Biochemist: The target is an AraC family transcriptional regulator from Escherichia coli, possibly just one domain of it: MFMSDSCLRKQLSKENLTFKKIMLDIKMKHASLFLRTTDKNIDEISCLVGFNSTSYFIKVFKEYYNTTPKKYNGIYSITQSTLP

The starting design is an antibody Fv: VH: EVQLEQSGAELMKPGASVKISCKATGYTLRDYPMEWIKQRPGHSLEWIGEIDPRFDEIYYNEKVKGKVTFTADASSNTAYMQLSSLTSEDSAVYYCARFTFFDDYWGQGTTLTVSS VL: DIELTQSPATLSVTPGDSVSLSCRASQSVDEALHWYQQKSHESPRLLIKYAFMLMSGIPSRFSGSGSGTDFTLSINSVETEDFGVYFCQQSLHNPYTFGGGTKLDIK

Here is the predicted structure of the unmutated complex.
């Protein structure tokens, strides 16, 4: 209640960074759910989970899940057999 | 614990070739992409490229195309970068690195000196 | 190639000062912008990933902000261990590129 203005601002900044990390985790989990349970394309999923661009979504997803959204459910699939 | 251990310093003559190794411990090399980075004295870092054994993909920076070759050996859990037709502009510290969402792992660097 | 322009090139400060380091991209990299610290004879150390995510083990006096083309690394109350060179790096567009660096020096 009687926290200094400086101390209060520090605490709020800390919570904002934690919130951003939690939101990114949630976005990735929702992306996984859409990929596993729907026929939505990658552009639609990136928009639904709140990414500004599909390219950025693919980069984050690939690092998070160690595979691309395209390959997530079909890793032994058509993509590997059709690449030159 | 994940570690990337690189081969030791090399002193080479112009026109020669050299192969720098990067041995991974604490994880399986073939399950993750690996980056190679160059740093000349007094310069910034330069991305050389990436080998991604998960999808049998290799990506080279256009400016080093024809100069470098990436390979990986699953039995020794070691990645390699070969540089050919060495010039003084190839004198640098070379790093292997694994970039992840949660952390980075960098080799200790390999110093290459090319002199006549 | 995406050019990353860091400013200032050198920043001389006294321990306890607060500083901001700038990185400007020649075109949008969204939030795929990362910050590294490098000390003499050492490998780069990742500080901030995706513009704002502070890495484990990095002191909370470090923070990152920005999106698109303009990014900032902030250090509140610089400590002697913070002196070194700071690089930004983008990973949205191939080739990945690094900024020229900002040297943080003792005044």
């Amino acid at each position: 209640m009687f926290m200094s203005d400086s101390c209060l601002r520090k605490q709020l900044s800390k919570e904002n960074l934690t919130f951003k990390k939690i939101m990114l985790d949630i976005k990735m989990k929702h992306a996984s759910l859409f990929l596993r349970t729907t026929d939505k394309n990658i552009d639609e999923i990136s928009c639904l989970v709140g990414f500004n661009s599909t390219s950025y979504f693919i980069k984050v997803f690939k690092e998070y899940y160690n595979t691309t959204p395209k390959k997530y459910n079909g890793i032994y699939s058509i993509t590997q057999s059709t690449l030159p | 614990e994940v570690q990337l251990e690189q081969s030791g310093a090399e002193l080479m003559k112009p026109g020669a070739s050299v192969k720098i190794s990067c041995k991974a411990t604490g994880y399986t090399l073939r399950d993750y992409p690996m980056e190679w980075i160059k740093q000349r004295p007094g310069h910034s870092l330069e991305w050389i490229g990436e080998i991604d054994p998960r999808f049998d993909e290799i990506y080279y920076n256009e400016k080093v195309k024809g100069k470098v070759t990436f390979t990986a050996d699953a039995s020794s859990n070691t990645a390699y970068m070969q540089l050919s037709s060495l010039t003084s502009e190839d004198s640098a510290v070379y790093y292997c690195a694994r970039f992840t969402f949660f952390d980075d792992y960098w080799g200790q660097g390999t110093t290459l000196t090319v002199s006549s | 190639d995406i050019e990353l322009t860091q400013s200032p090139a050198t920043l001389s400060v006294t321990p306890g000062d607060s500083v901001s380091l700038s990185c400007r991209a020649s075109q949008s990299v969204d939030e795929a912008l990362h910050w590294y610290q490098q000390k003499s004879h050492e490998s780069p150390r990742l500080l901030i990933k995706y513009a704002f995510m502070l890495m484990s083990g990095i002191p909370s006096r470090f923070s990152g902000s920005g999106s698109g083309t303009d990014f900032t690394l902030s250090i509140n109350s610089v400590e002697t261990e913070d002196f070194g060179v700071y690089f930004c790096q983008q990973s949205l567009h191939n080739p990945y590129t690094f900024g020229g660096g900002t040297k943080l020096d003792i005044k």

Numbering runs sequentially along each chain. How does the antibody sit?

Structural biologist: Every structure and outcome here comes from computation, not from measurement. The site is mostly helical. Light-chain residues 30 to 32, Tyr50 and Leu92 gather around target Tyr56, while heavy-chain Phe101 lies against target Leu24, Glu63 and Tyr64. Heavy-chain CDR-H1 and CDR-H2 reach target Lys62, Asn66 and Lys71.

Biochemist: What does heavy-chain Arg54 to Ser do?

Structural biologist: Predicted affinity is essentially unchanged, so Arg54 stays. In CDR-H2, the arginine hydrogen-bonds to target Asn66 but puts its positive charge near target Lys62. Serine only grazes Asn66, and heavy-chain Phe101 picks up target Val60. Lost bonds and relieved repulsion may roughly cancel.

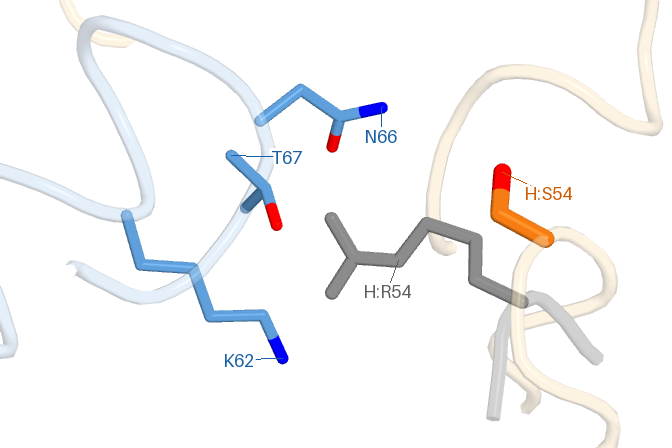
Heavy-chain Arg54 to Ser, with the old side chain gray, the new one orange, and target Lys62, Asn66 and Thr67 blue. In every panel, a dashed line is a polar contact in that particular model; the text follows the consensus of the predictions, so the two can differ.

Biochemist: And light-chain Tyr50 to Gln?

Structural biologist: That brings a large predicted loss. This CDR-L2 tyrosine rests on target Tyr56, Val60 and Glu63 and hydrogen-bonds to Glu63. The mutant has no reliable pose. Glutamine can still form hydrogen bonds, so the missing ring is the likelier cause.

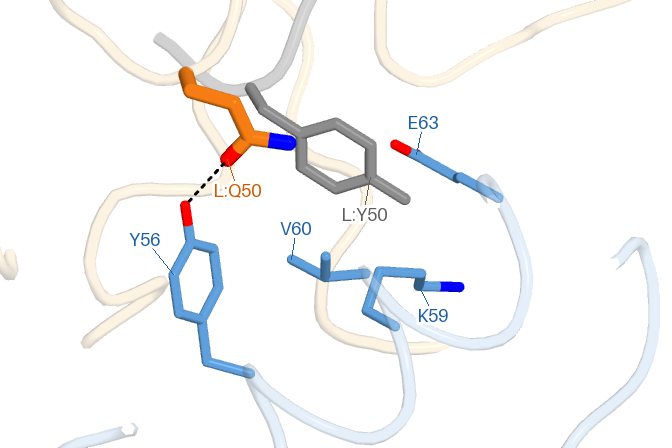
Light-chain Tyr50 to Gln, with target Tyr56, Lys59, Val60 and Glu63.

Biochemist: What about light-chain Ser91 to Glu?

Structural biologist: It scores far below the current lead. Ser91, in CDR-L3, hydrogen-bonds to target Lys59 through its backbone, and the mutant cannot be placed with confidence. A nearby lysine might seem to invite an acid, but glutamate may be too long here, or repelled by target Glu63.

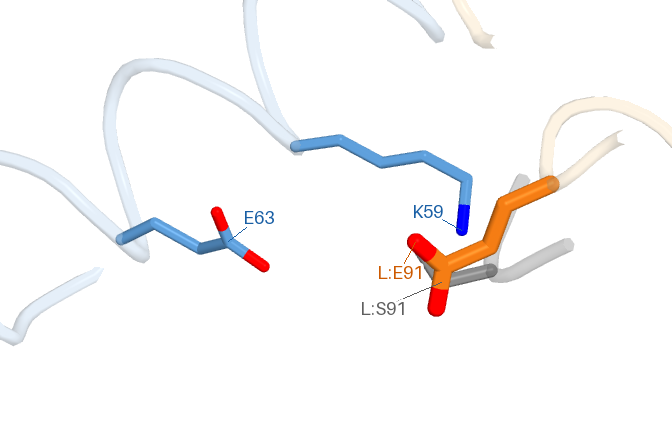
Light-chain Ser91 to Glu, with target Lys59 and Glu63.

Biochemist: Next door, light-chain Leu92 to Arg?

Structural biologist: Predicted affinity decreases. Leucine sits against target Ser55 and Tyr56, whereas the arginine mutant's pose is uncertain. A long, charged side chain probably suits that surface poorly, especially with target Lys59 close by.

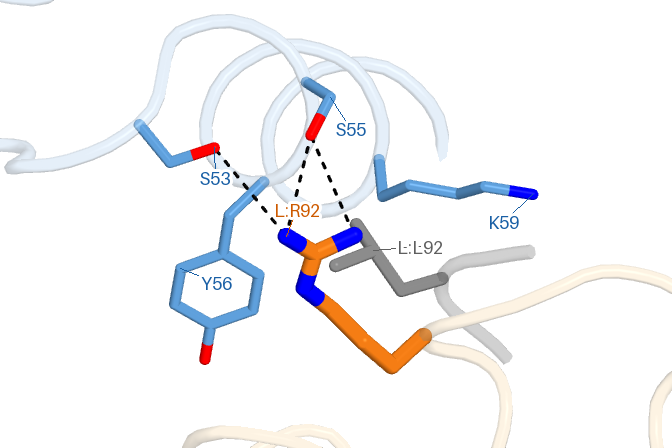
Light-chain Leu92 to Arg, with target Ser53, Ser55, Tyr56 and Lys59.

Biochemist: How does heavy-chain Phe101 to Gln fare?

Structural biologist: Predicted affinity decreases sharply. From CDR-H3, the phenyl ring presses against target Leu24, Glu63 and Tyr64, and no dependable pose emerges without it. A flexible amide presumably cannot cover that largely hydrophobic patch.

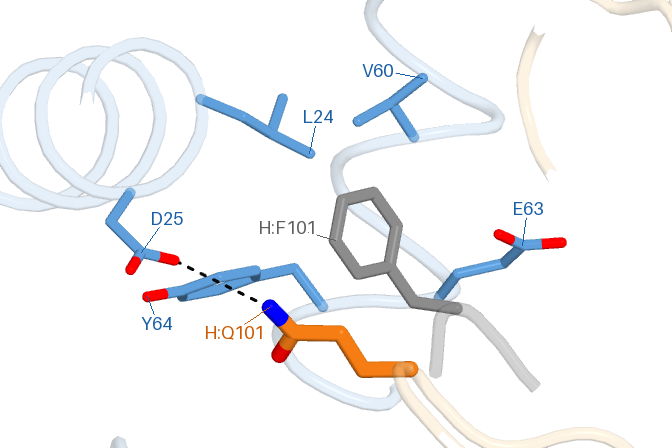
Heavy-chain Phe101 to Gln, with target Leu24, Asp25, Val60, Glu63 and Tyr64.

Biochemist: And heavy-chain Glu57 to Leu?

Structural biologist: This mutant scores below the current lead. The CDR-H2 glutamate only brushes target Lys71, and leucine makes no lasting contact. So faint a contact explains little, though opposite charges can attract at a distance.

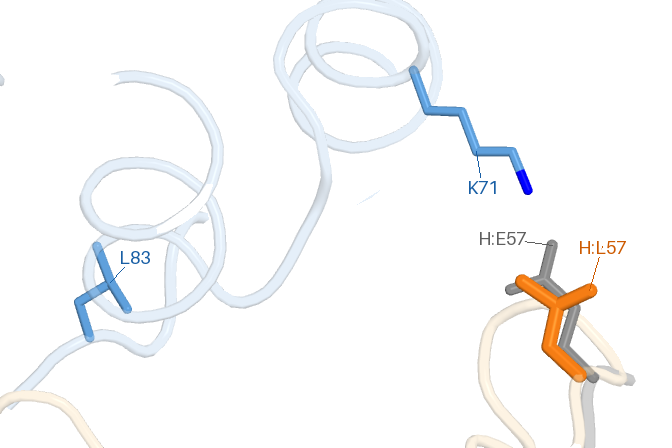
Heavy-chain Glu57 to Leu, with target Lys71 and Leu83.

Biochemist: What happens with heavy-chain Phe55 to Trp?

Structural biologist: Predicted affinity increases, and this becomes the current lead. Phenylalanine in CDR-H2 leans on target Lys71. Tryptophan keeps that contact and extends to target Ile75, while heavy-chain Phe102 settles against target Tyr64. The broader ring probably buries more nonpolar surface, spanning the lysine's hydrocarbon stem and the isoleucine.

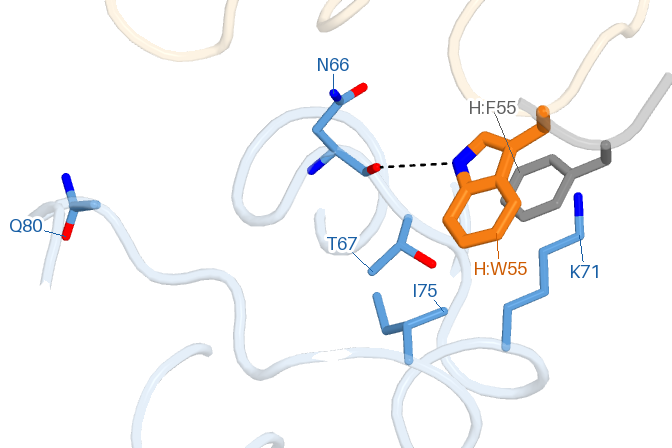
Heavy-chain Phe55 to Trp, with target Asn66, Thr67, Lys71, Ile75 and Gln80.

Biochemist: With Trp55 in place, what about heavy-chain Phe101 to Met?

Structural biologist: The predicted loss is large. In the current lead, Phe101 touches target Leu24, Val60, Glu63 and Tyr64; with methionine, the pose is unresolved. Since methionine is also hydrophobic, this suggests that the ring's flat, rigid shape matters.

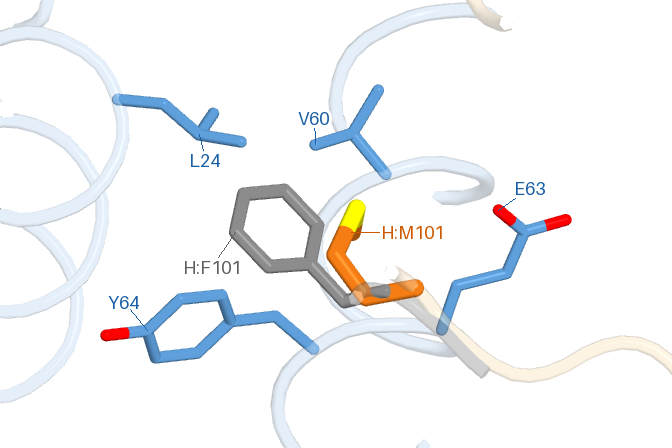
Heavy-chain Phe101 to Met, with target Leu24, Val60, Glu63 and Tyr64.

Biochemist: And light-chain Leu92 to Asn?

Structural biologist: It scores below the current lead. Leucine's packing against target Ser55 and Tyr56 gives way to glancing contact with Tyr56 and Lys59. Heavy-chain Phe101 gains a backbone hydrogen bond to target Glu63, apparently without compensating. Asparagine is close to leucine in size, so its polarity may be the trouble.

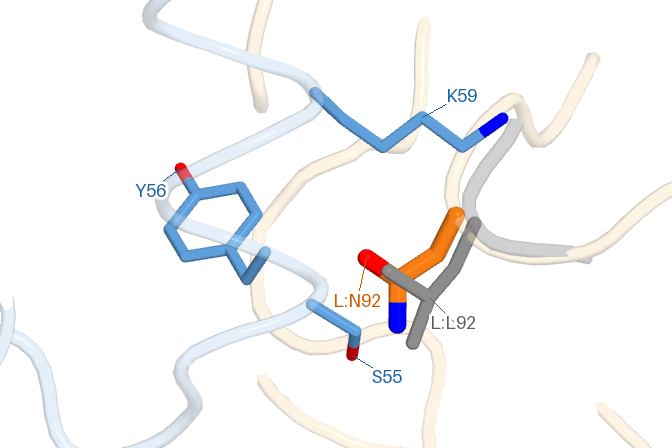
Light-chain Leu92 to Asn, with target Ser55, Tyr56 and Lys59.

Biochemist: What does heavy-chain Phe102 to Tyr do?

Structural biologist: It scores about level with the current lead and is not kept. This CDR-H3 phenylalanine rests on target Tyr64, while tyrosine just skims Tyr64 and Lys21. The hydroxyl finds no evident partner, and the looser packing seems to cost little.

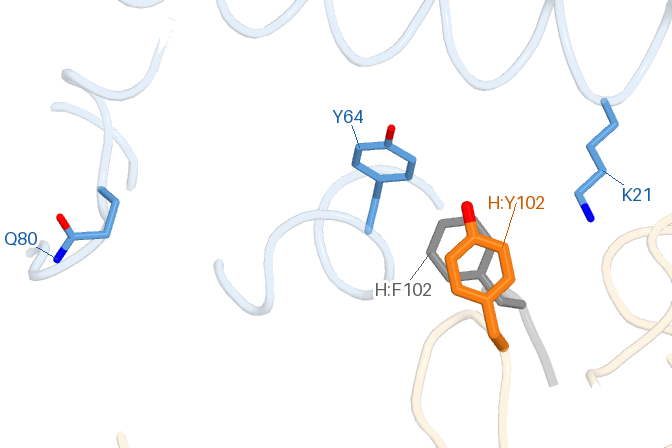
Heavy-chain Phe102 to Tyr, with target Lys21, Tyr64 and Gln80.

Biochemist: And heavy-chain Phe101 to Tyr?

Structural biologist: That gives a predicted gain and is carried forward with Trp55. The ring keeps its contacts with target Leu24, Val60, Glu63 and Tyr64. It adds a hydrogen bond to target Asp25 and a backbone-to-backbone one with Glu63, although heavy-chain Asp31 loses its backbone bond to target Asn66. The hydroxyl plausibly helps by reaching an acid at the patch's edge without disturbing the packing.

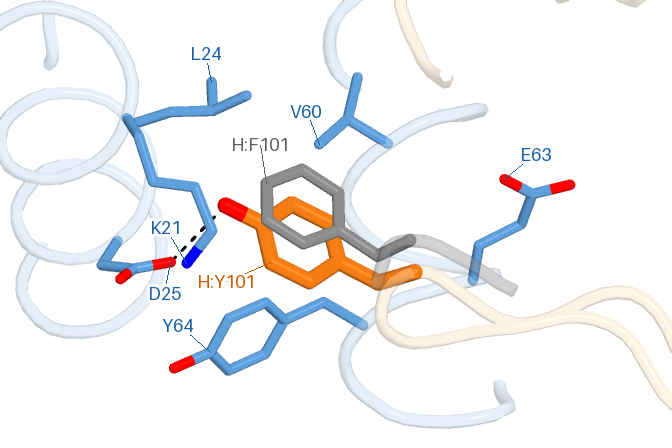
Heavy-chain Phe101 to Tyr, with target Lys21, Leu24, Asp25, Val60, Glu63 and Tyr64.

Biochemist: How about light-chain Tyr96 to Phe?

Structural biologist: Predicted affinity holds about steady, and Tyr96 remains. This CDR-L3 tyrosine hydrogen-bonds to target Lys59 in the starting design, but in the current lead it hardly reaches it, and neither does phenylalanine. The hydroxyl seems to contribute little in this setting.

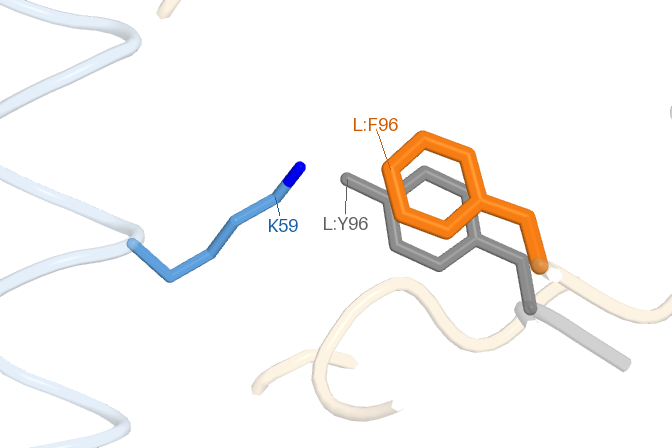
Light-chain Tyr96 to Phe, with target Lys59.

Biochemist: What comes of heavy-chain Tyr101 to Asn?

Structural biologist: The mutant scores far below the current lead and has no trustworthy pose. Asparagine is probably too short and polar to fill the space among target Leu24, Val60 and Tyr64 or to reach Asp25. As with glutamine and methionine, the aromatic ring is gone.

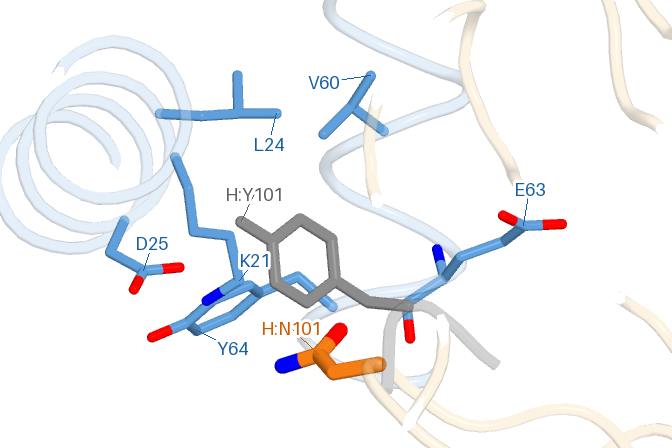
Heavy-chain Tyr101 to Asn, laid onto the earlier design's pose, with target Lys21, Leu24, Asp25, Val60, Glu63 and Tyr64.

Biochemist: And light-chain Leu92 to Tyr?

Structural biologist: Predicted affinity decreases steeply. Leucine's fit against target Ser55 and Tyr56 is replaced by no convincing arrangement. The ring may be too bulky, although without a firm pose that is only an inference.

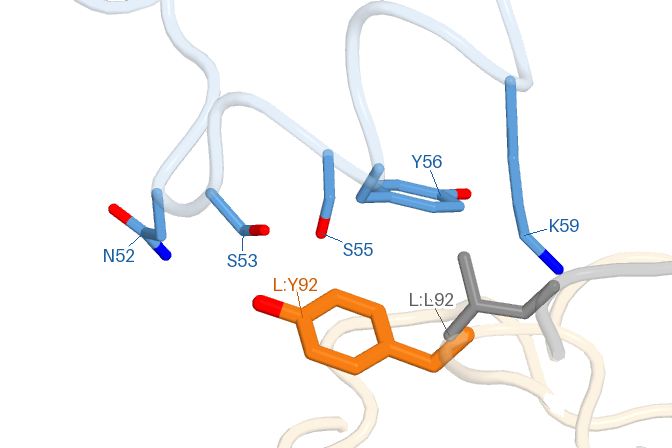
Light-chain Leu92 to Tyr, with target Asn52, Ser53, Ser55, Tyr56 and Lys59.

Biochemist: What about light-chain Leu92 to Phe?

Structural biologist: This too is a large predicted loss. Phenylalanine still lies against target Tyr56 but gives up Ser55. That alone hardly explains the size of the drop, but it suggests that a flat ring cannot stand in for leucine's branched shape, even when hydrophobic.

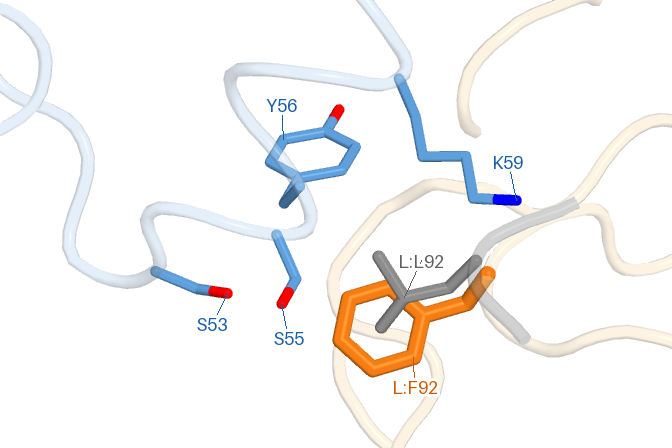
Light-chain Leu92 to Phe, with target Ser53, Ser55, Tyr56 and Lys59.

Biochemist: And light-chain Leu92 to Asp?

Structural biologist: It scores far below the current lead. Aspartate makes only marginal contact with target Ser55, Tyr56 and Lys59, though light-chain Asn94 gains a hydrogen bond to Lys59. It likely sacrifices leucine's packing and sheds water without earning a salt bridge.

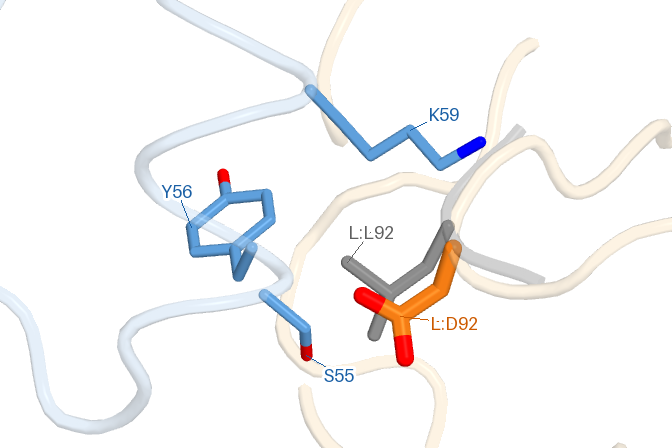
Light-chain Leu92 to Asp, with target Ser55, Tyr56 and Lys59.

Biochemist: What does heavy-chain Pro33 to Phe do?

Structural biologist: Predicted affinity increases, making this the current lead. The CDR-H1 proline scarcely meets target Lys62, whereas phenylalanine packs against both Lys62 and Asn66. Light-chain Tyr96 also gains a hydrogen bond to Lys62. The ring probably fills space that proline leaves empty, and may help position the lysine.

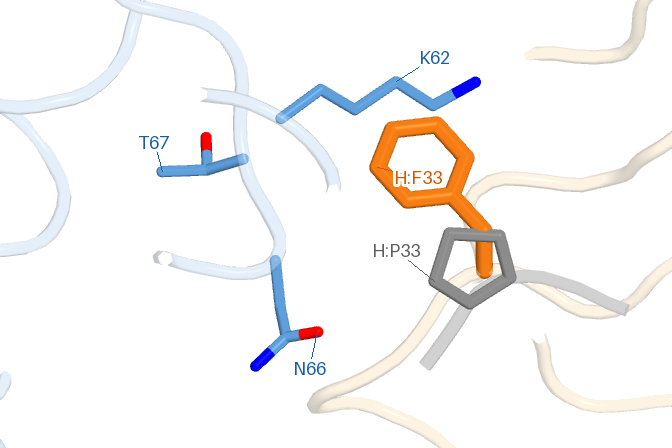
Heavy-chain Pro33 to Phe, with target Lys62, Asn66 and Thr67.

Biochemist: Which design is best overall?

Structural biologist: The one combining heavy-chain Phe55 to Trp, Phe101 to Tyr and Pro33 to Phe. It scores far above the starting design, and its predicted interface is confident.

Its sequence is: VH: EVQLEQSGAELMKPGASVKISCKATGYTLRDYFMEWIKQRPGHSLEWIGEIDPRWDEIYYNEKVKGKVTFTADASSNTAYMQLSSLTSEDSAVYYCARFTYFDDYWGQGTTLTVSS VL: DIELTQSPATLSVTPGDSVSLSCRASQSVDEALHWYQQKSHESPRLLIKYAFMLMSGIPSRFSGSGSGTDFTLSINSVETEDFGVYFCQQSLHNPYTFGGGTKLDIK

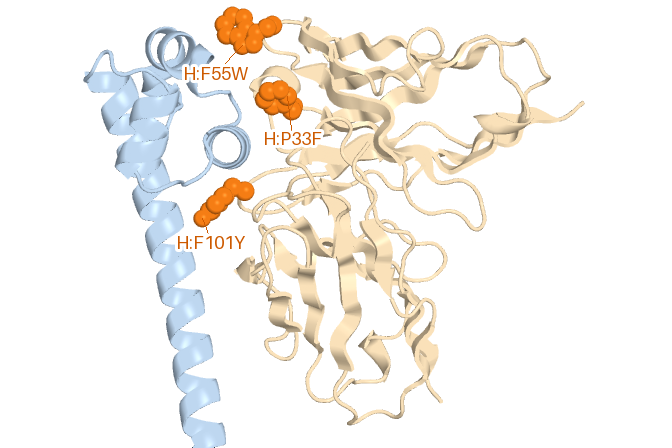
The whole final complex, with the target pale blue, the binder pale orange and side chains that differ from the start as orange spheres.

Biochemist: So what does this target want from a binder?

Structural biologist: The predictions favor aromatic rings at the core. Heavy-chain 101 needs one against target Leu24, Val60 and Tyr64, preferably tyrosine, which also bonds to Asp25. Light-chain Tyr50 covers target Tyr56 and Val60 and bonds to Glu63. Larger rings are favored where there is surface to reach: heavy-chain Trp55 on target Lys71 and Ile75, and heavy-chain Phe33 on target Lys62 and Asn66. Light-chain 92 prefers leucine against target Ser55 and Tyr56.

Complementary charges surround these contacts. Heavy-chain Glu50 and Glu57 pair with target Lys62 and Lys71, and light-chain Glu31 and Lys49 with target Lys20 and Glu63, though only Glu57 among them is probed by a change. Heavy-chain 54 and 102 and light-chain 96 tolerate the swaps tried, but Tyr96 gains its bond to target Lys62 only afterward.

The predictions argue against removing the ring at heavy-chain 101 or light-chain 50, trading heavy-chain Glu57 for leucine, putting glutamate at light-chain 91, or giving light-chain 92 a polar, charged or aromatic side chain.